# Reading a nanobody interface on a sulfur-transfer protein

The target is tRNA 2-thiouridine synthesizing protein A from Hyphomicrobiales, a small protein of the sulfur relay that modifies tRNA. The binder is a nanobody of 114 residues, and both chains are numbered sequentially.

Target sequence: MTTTILDLSGLKCPLPALKTRKALGGIAPGDRLEVRCTDPLALIDIPHLVNEMGYRLENTGRDGERSVFLIEKPADPA

Starting nanobody: QVQLVESGGGLVQAGGSLRLSCAASGSISSNAIRGWYRQAPGKQRELVAAIFSDGYILYADSVKGRFTLSRDNAKNTVYLQMNSLKPEDTAVYYCNVISYRLYWGQGTQVTVSS

Predicted structure:
Amino acid sequence: MTTTILDLSGLKCPLPALKTRKALGGIAPGDRLEVRCTDPLALIDIPHLVNEMGYRLENTGRDGERSVFLIEKPADPA
Amino acid sequence: QVQLVESGGGLVQAGGSLRLSCAASGSISSNAIRGWYRQAPGKQRELVAAIFSDGYILYADSVKGRFTLSRDNAKNTVYLQMNSLKPEDTAVYYCNVISYRLYWGQGTQVTVSS
Repeated sequence: MTTTILDLSGLKCPLPALKTRKALGGIAPGDRLEVRCTDPLALIDIPHLVNEMGYRLENTGRDGERSVFLIEKPADPA
Repeated sequence: QVQLVESGGGLVQAGGSLRLSCAASGSISSNAIRGWYRQAPGKQRELVAAIFSDGYILYADSVKGRFTLSRDNAKNTVYLQMNSLKPEDTAVYYCNVISYRLYWGQGTQVTVSS
């Protein structure tokens, strides 16, 4: 299990969601992506994206001025 | 798994105040983010205020100094005190919880007349 950090600080809608979607497509099943954002709209966009893709939002938090989302790509379900 | 019930919306004159409440039922993670968002007709939904588990509160610039977000953990409720209301604050206000999933309330209308 590997966690990739994606720092999207300073980026504004729609870029955080677009870059998160691309990054999630590129990680292996069972791996995790930690996304860091400063855009207030990311508080809506990232959780919505995670749910839409069928991925799991494992944790939410804060690191200084950043919102932090820990996202897991499910292991192959079948 | 989590249900959110908003209350406190309505019609108010410019310069007036309203207090919105969002009661949550069900299990909420200790690191959940609670917040208020709003959407005016023909516009995108925008952040109003959000409170992180550590008590840090993020406000939209347009509401800083006028709105105050607070929480009562014993009642599992967050409140949005809205002072010095302006016509441009008119919108449907939605509370949410960002936990393992994103949960939304049904929305409550706030209308500020000039």

The site poses a mixed chemical problem. On one side, target helices present a greasy surface that includes Pro40, Leu43, Ile44 and Pro47. On the other, strands and a loop present polar and charged groups: Glu58, Asn59, Thr60, Arg62, Glu65 and Ser67. A binder has to bury the first kind of surface while giving the second kind suitable partners.

In the starting design, binder Ile98 and Leu102 in CDR3 cover the helices, helped by framework residues Tyr37, Leu47 and Trp104. Binder Asn31 hydrogen-bonds to Asn59, Ile33 sits against Thr60, and Asp54 forms a salt bridge with Arg62, which Phe52 and Tyr56 also cover. Structures and outcomes alike come from a prediction model, not from measurement, and may not reflect real binding.

In each question below, the template is the best design so far.

## CDR1 and CDR3 against strand and helix

What happens when CDR1 takes N31T and I33L together? The variant is predicted to be neutral, and the template stays. In the template, the binder's Asn31 side chain hydrogen-bonds to target Asn59, while its backbone bonds to Thr60. Thr31 keeps the backbone bond and rests against Asn59, but the side-chain bond is gone. Leu33 makes only light contact with Leu43 and Thr60, where Ile33 packed firmly on Thr60. The contacts look somewhat poorer, yet the prediction shows no clear cost.

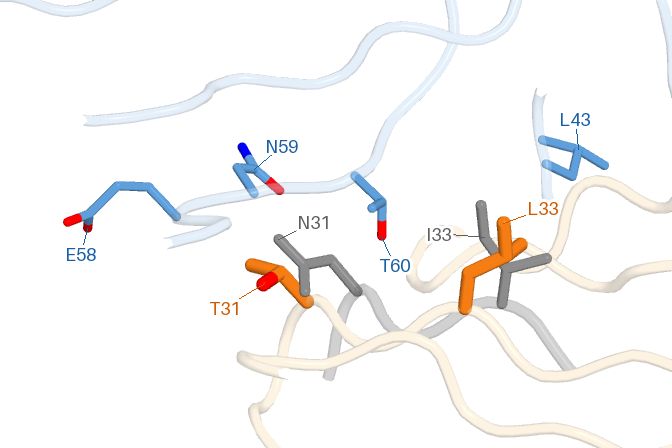
N31T and I33L in CDR1, with target residues Leu43, Glu58, Asn59 and Thr60; the old side chains are gray, the new ones orange and the target's residues blue. Each close-up shows one of several predicted models, with close polar atoms joined by dashes; some don't hold up in repeat predictions, and the text doesn't count them.

Does Tyr100 in CDR3 need its hydroxyl? Y100F is predicted to be harmless, neither gaining nor losing, so the template is unchanged. Tyr100 lies against target Glu58; Phe100 shifts to slight contact with Asn51 and Leu57, and binder Leu102 gives up its packing on His48. The two rings differ only by that hydroxyl, so it probably contributes little here.

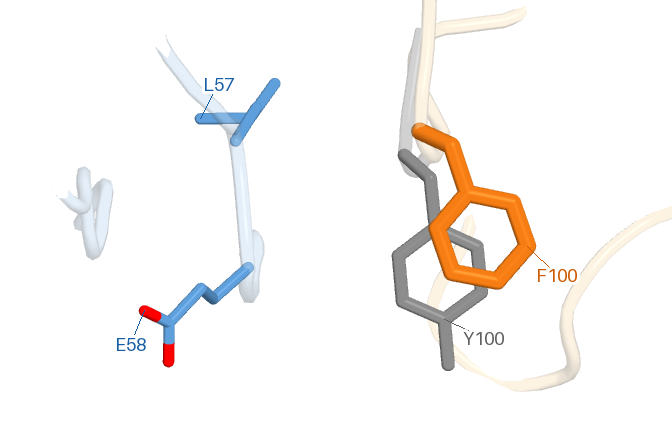
Y100F in CDR3, with target residues Leu57 and Glu58.

How does CDR3 respond to I98W together with R101Q? This variant scores below the template, which is kept. Ile98 nestles against Leu43 and Pro47 on the target's helices, while Arg101 only grazes Asn51. With both mutations, the model no longer settles on a reliable placement, so no new contacts can be read. Tryptophan is much bulkier than isoleucine and may not fit this greasy spot, but the pair leaves the blame unassigned.

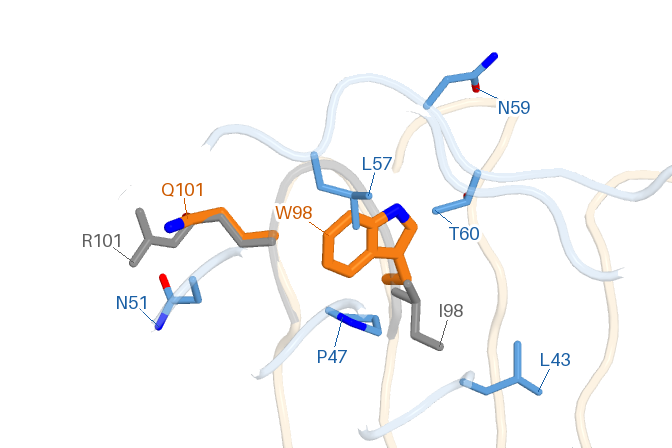
I98W and R101Q laid onto the earlier design's pose, with target residues Leu43, Pro47, Asn51, Leu57, Asn59 and Thr60.

What if I33L comes with S99T instead? The pair is predicted to be harmful, and the template stands. Ile33 packs on target Thr60, and Ser99 has a glancing contact with Leu57. Neither replacement can be placed with confidence. I33L was tolerated alongside N31T, so S99T or the combination may matter more, but the contacts do not settle it.

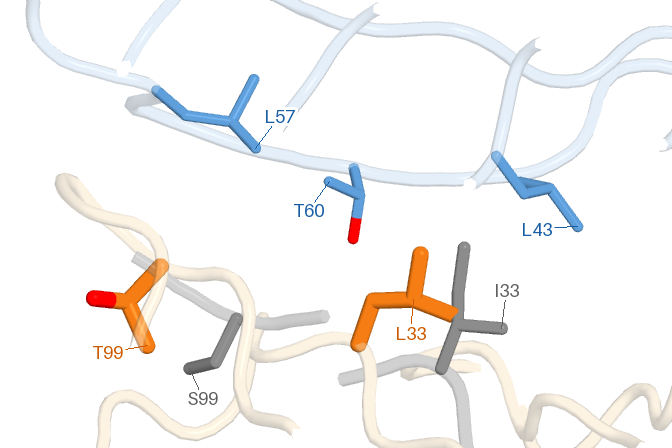
I33L and S99T, with target residues Leu43, Leu57 and Thr60.

## Position 58 and the neighboring CDR3 loop

Can a charged residue replace a greasy one at the end of CDR2? L58K, made together with R101K, is predicted to be beneficial, and the pair becomes the new template. Leu58 packs on target Pro40. Lys58 instead reaches lightly toward Thr38, Leu43, Glu65 and Ser67, while Lys101 keeps the faint contact with Asn51 that Arg101 had. A positive charge near the negative Glu65 is a likely advantage, though the two mutations are not separated.

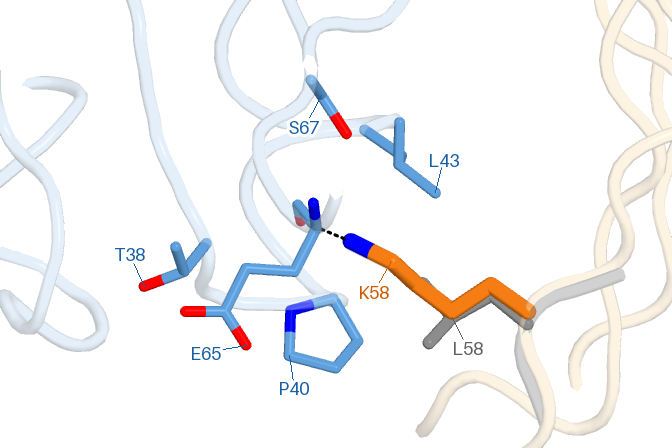
L58K in CDR2, with target residues Thr38, Pro40, Leu43, Glu65 and Ser67.

Would aromatic rings at two CDR3 positions, I98F and K101Y, suit the new template? The variant is predicted to strongly destabilize the complex, and it is not carried forward. Ile98 had been packing on Leu43 and Pro47, and Lys101 had been brushing Asn51; the model offers no trustworthy position for either replacement. As with tryptophan, phenylalanine is larger than isoleucine, which may be too much for the space beside the helices. K101Y also removes a positive charge, so its share remains open.

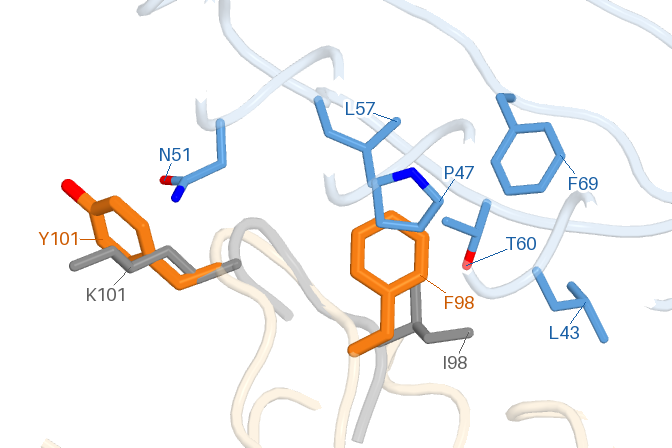
I98F and K101Y in CDR3, with target residues Leu43, Pro47, Asn51, Leu57, Thr60 and Phe69.

Is it the length of Lys58 that counts, or its charge? K58Y, made alone, is predicted to be highly deleterious, and the template keeps its lysine. Lys58 touches Thr38, Leu43, Glu65 and Ser67; Tyr58 has no dependable placement among them. Tyrosine is large but uncharged, so the loss fits the idea that a positive group is wanted near Glu65.

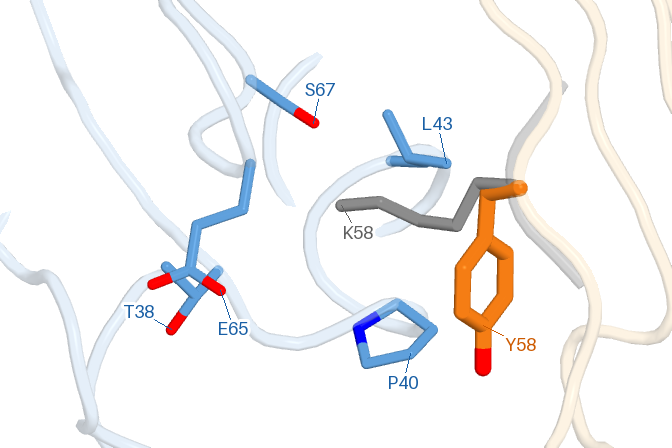
K58Y laid onto the earlier design's pose, with target residues Thr38, Pro40, Leu43, Glu65 and Ser67.

What about the other long, positive side chain, K58R? It is predicted to be neutral, and lysine remains in the template. Arg58 packs on Pro40, and its side chain hydrogen-bonds to Ser67 and to the backbone of Glu65. Binder Tyr100 also gains packing on target Arg56 and a backbone-to-backbone bond with Leu57. The richer contacts bring no predicted gain, but arginine's charge plausibly explains why it is tolerated.

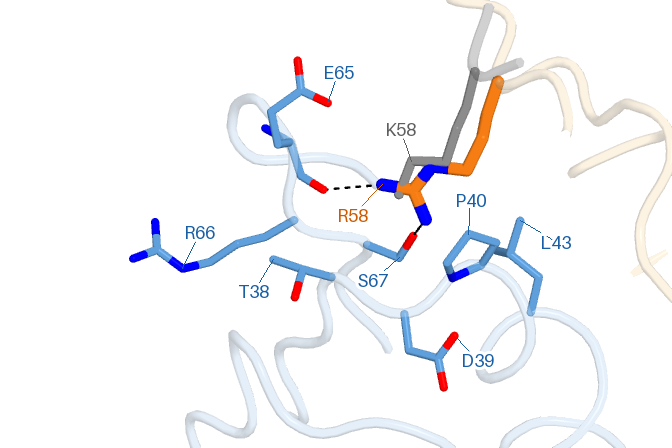
K58R in CDR2, with target residues Thr38, Asp39, Pro40, Leu43, Glu65, Arg66 and Ser67.

Can the binder do without a side chain at position 100? Y100G, paired with I57V, scores above the template and replaces it. In this template Tyr100 only skims target Leu57, and Gly100 does the same. Residue 57 of the binder has no steady contact with the target either before or after. The contacts therefore do not explain the gain, and neither mutation can claim it alone.

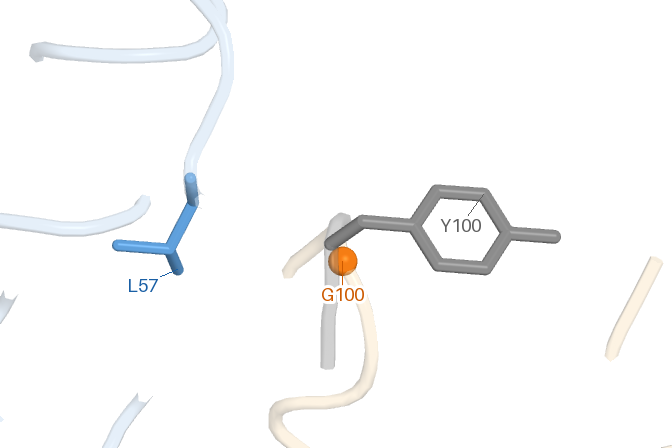
Y100G in CDR3, with target residue Leu57.

## CDR2 around Arg62

How much of the hold on Arg62 can change at once, as in D54S with Y56H? The variant is predicted to be strongly destabilizing, and the template stays put. Binder Asp54 forms a salt bridge with target Arg62, and Tyr56 packs on the same residue. After the change, neither side chain has a credible position. Serine carries no charge to answer the arginine, a probable part of the loss, although histidine's effect is not isolated.

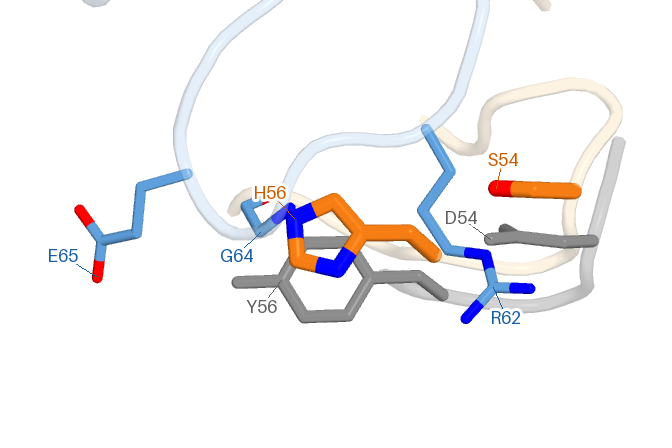
Y56H and D54S in CDR2, with target residues Arg62, Gly64 and Glu65.

Could a negative charge at position 56 serve instead, in Y56E with I33S? This pair scores far below the template and is dropped. Tyr56 covers Arg62, and Ile33 covers Thr60; both footholds become unreadable in the variant. Glutamate might attract Arg62, but it lacks tyrosine's broad ring, and serine lacks isoleucine's greasy surface. Either shortfall could be responsible.

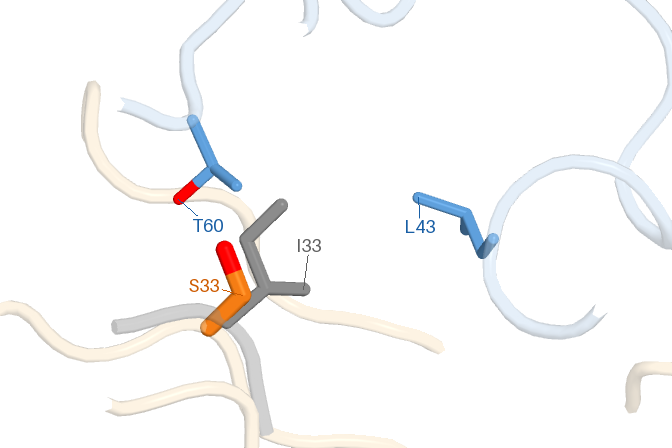
I33S laid onto the earlier design's pose, with target residues Leu43 and Thr60.

What do N31V and D54N do together? They are predicted to be severely harmful, so the template is retained. Asn31 hydrogen-bonds to Asn59 and packs on it, with a further backbone bond to Thr60, while Asp54 holds its salt bridge to Arg62. The model places neither new residue confidently. Valine's side chain cannot hydrogen-bond, and the asparagine at 54 has no charge, so two polar links are put at risk together.

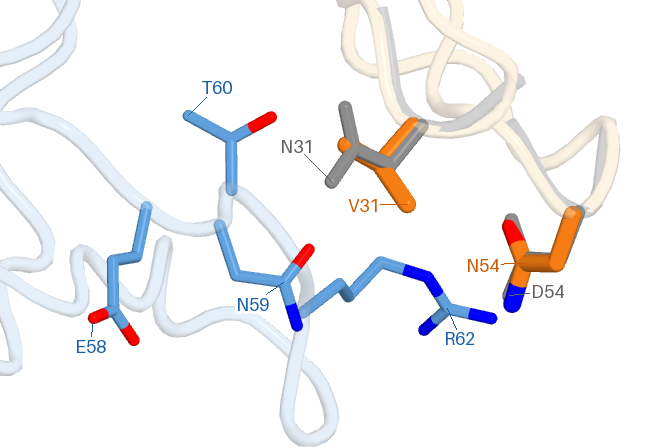
N31V and D54N laid onto the earlier design's pose, with target residues Glu58, Asn59, Thr60 and Arg62.

Does K58R remain acceptable when it comes with D54I? The combination is predicted to be highly deleterious, and the template is unaltered. Lys58 now packs on Pro40 and hydrogen-bonds to the backbone of Thr38 and Glu65; Asp54 pairs with Arg62. Both replacements lack a clear pose. Because K58R was harmless alone in an earlier template, suspicion falls on D54I, which trades a charge for grease opposite Arg62.

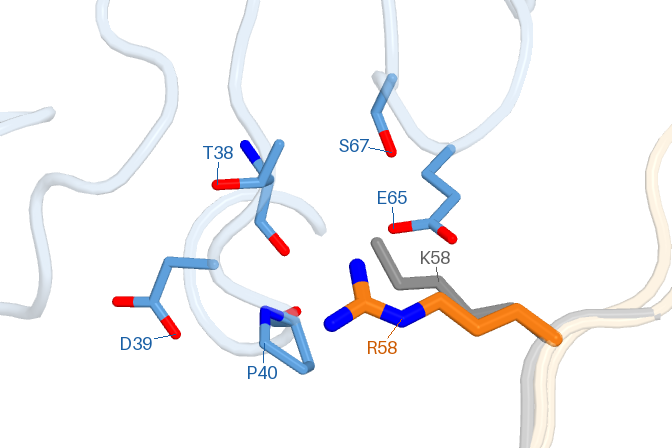
K58R laid onto the earlier design's pose, with target residues Thr38, Asp39, Pro40, Glu65 and Ser67.

Can polar and positive side chains, F52Q and Y56R, take over from two aromatic ones? The variant is predicted to be strongly harmful and goes no further. Phe52 packs on Leu43, Gly61, Arg62 and Ser67, and Tyr56 adds cover on Arg62. Their replacements find no settled arrangement. Losing both rings likely hurts, and a second arginine would also repel Arg62.

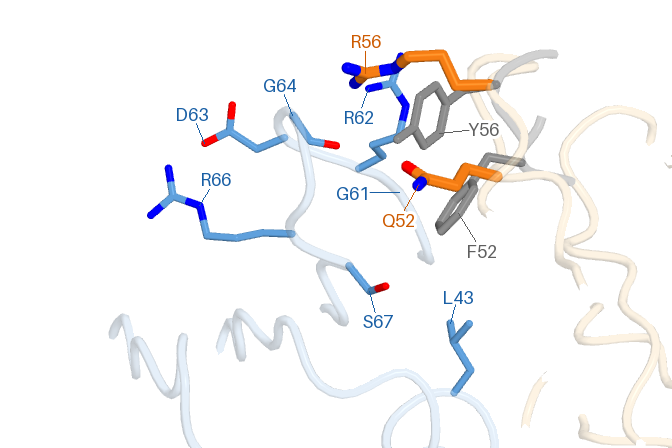
F52Q and Y56R laid onto the earlier design's pose, with target residues Leu43, Gly61, Arg62, Asp63, Gly64, Arg66 and Ser67.

## CDR1 and CDR2 across the strands

What does trimming position 33 slightly, with I33V alone, achieve? The mutation is predicted to be helpful and joins the template. Val33 still packs on target Thr60, and binder Ile98 now reaches Thr60 too. In exchange, Asn31 loses its backbone bond to Thr60 and Phe52 its packing on Ser67. Valine is smaller yet still greasy, which may give Ile98 room to approach.

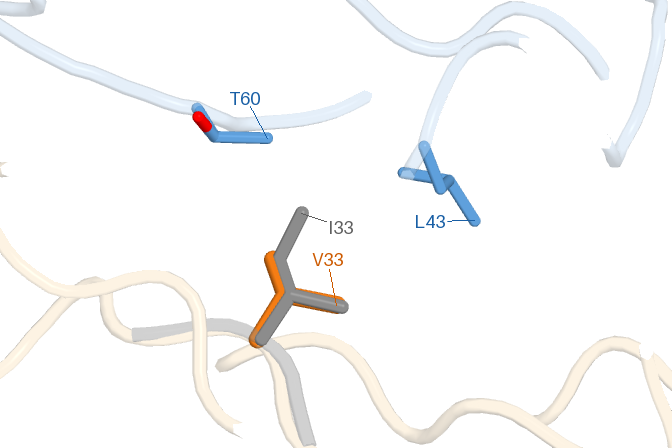
I33V in CDR1, with target residues Leu43 and Thr60.

Would a flexible, greasy methionine do at position 56, in Y56M with F52Q? The pair is predicted to be extremely destabilizing, and the template holds. Phe52 rests on Leu43, Gly61 and Arg62, with Tyr56 also on Arg62; the variant has no well-defined substitute for either. Methionine is hydrophobic but not aromatic, so a ring may be what Arg62 favors, though F52Q clouds the reading.

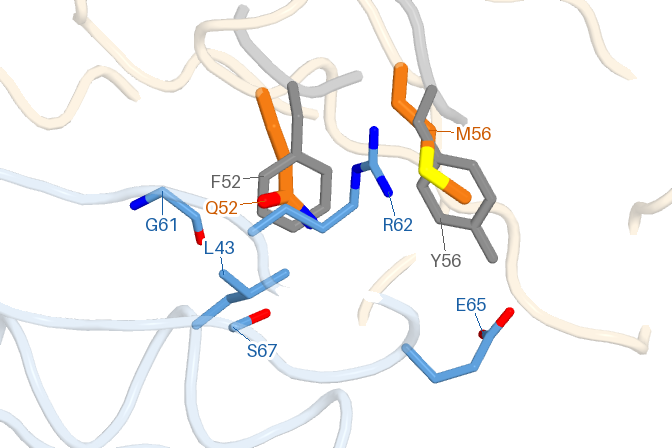
F52Q and Y56M in CDR2, with target residues Leu43, Gly61, Arg62, Glu65 and Ser67.

And a larger ring at the same place, Y56W, accompanied by I28L? The variant is predicted to be beneficial and becomes the template. Tyr56 packs on Arg62 alone, whereas Trp56 packs on both Arg62 and Glu65. Residue 28 has no steady target contact before or after. Tryptophan's wider aromatic surface is a reasonable explanation, but I28L is not tested separately.

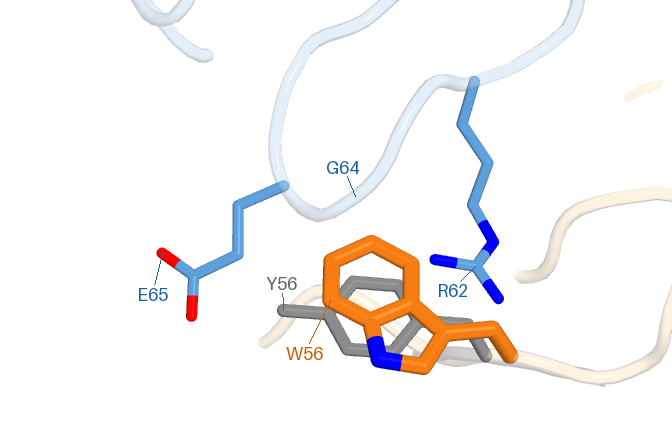
Y56W in CDR2, with target residues Arg62, Gly64 and Glu65.

## The finished interface

This last variant is the overall best, predicted to be far better than the starting design. It carries I28L, I33V, Y56W, I57V, L58K, Y100G and R101K.

Final nanobody: QVQLVESGGGLVQAGGSLRLSCAASGSLSSNAVRGWYRQAPGKQRELVAAIFSDGWVKYADSVKGRFTLSRDNAKNTVYLQMNSLKPEDTAVYYCNVISGKLYWGQGTQVTVSS

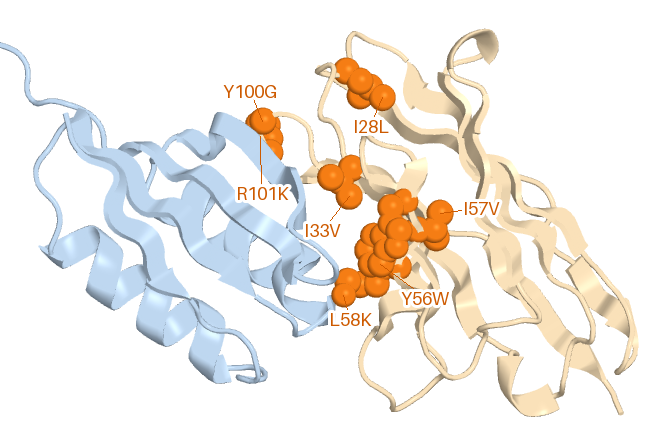
The whole final complex, with the target pale blue, the binder pale orange and the side chains that differ from the start shown as orange spheres.

## What this target wants from a binder

The predictions favor a binder that treats the two halves of the site differently. Against Leu43 and Pro47, position 98 suits a compact greasy side chain such as isoleucine; both larger aromatic replacements lose, though each arrives with a change at 101. Position 33 favors valine beside Thr60. Leucine gives mixed results in company, and serine appears only in a losing pair.

Around Arg62, the safest course is to keep aspartate at 54, since every uncharged replacement falls in a losing pair. Keep a large aromatic residue at 56, with tryptophan the best seen, and phenylalanine at 52, where glutamine fails twice alongside changes at 56. Position 58, near Glu65, wants a long positive side chain: lysine and arginine score alike, while tyrosine alone is costly.

At 31, asparagine offers a hydrogen bond to Asn59; threonine is tolerated beside I33L, while valine is seen only in a losing pair. Position 100 asks for little, since phenylalanine is neutral and glycine sits in a winning pair. Framework residues Tyr37, Leu47 and Trp104, and Leu102 in CDR3, also cover the helices, but no variant tests them. Above all, avoid bulk at 98 and the loss of charge at 54 or 58.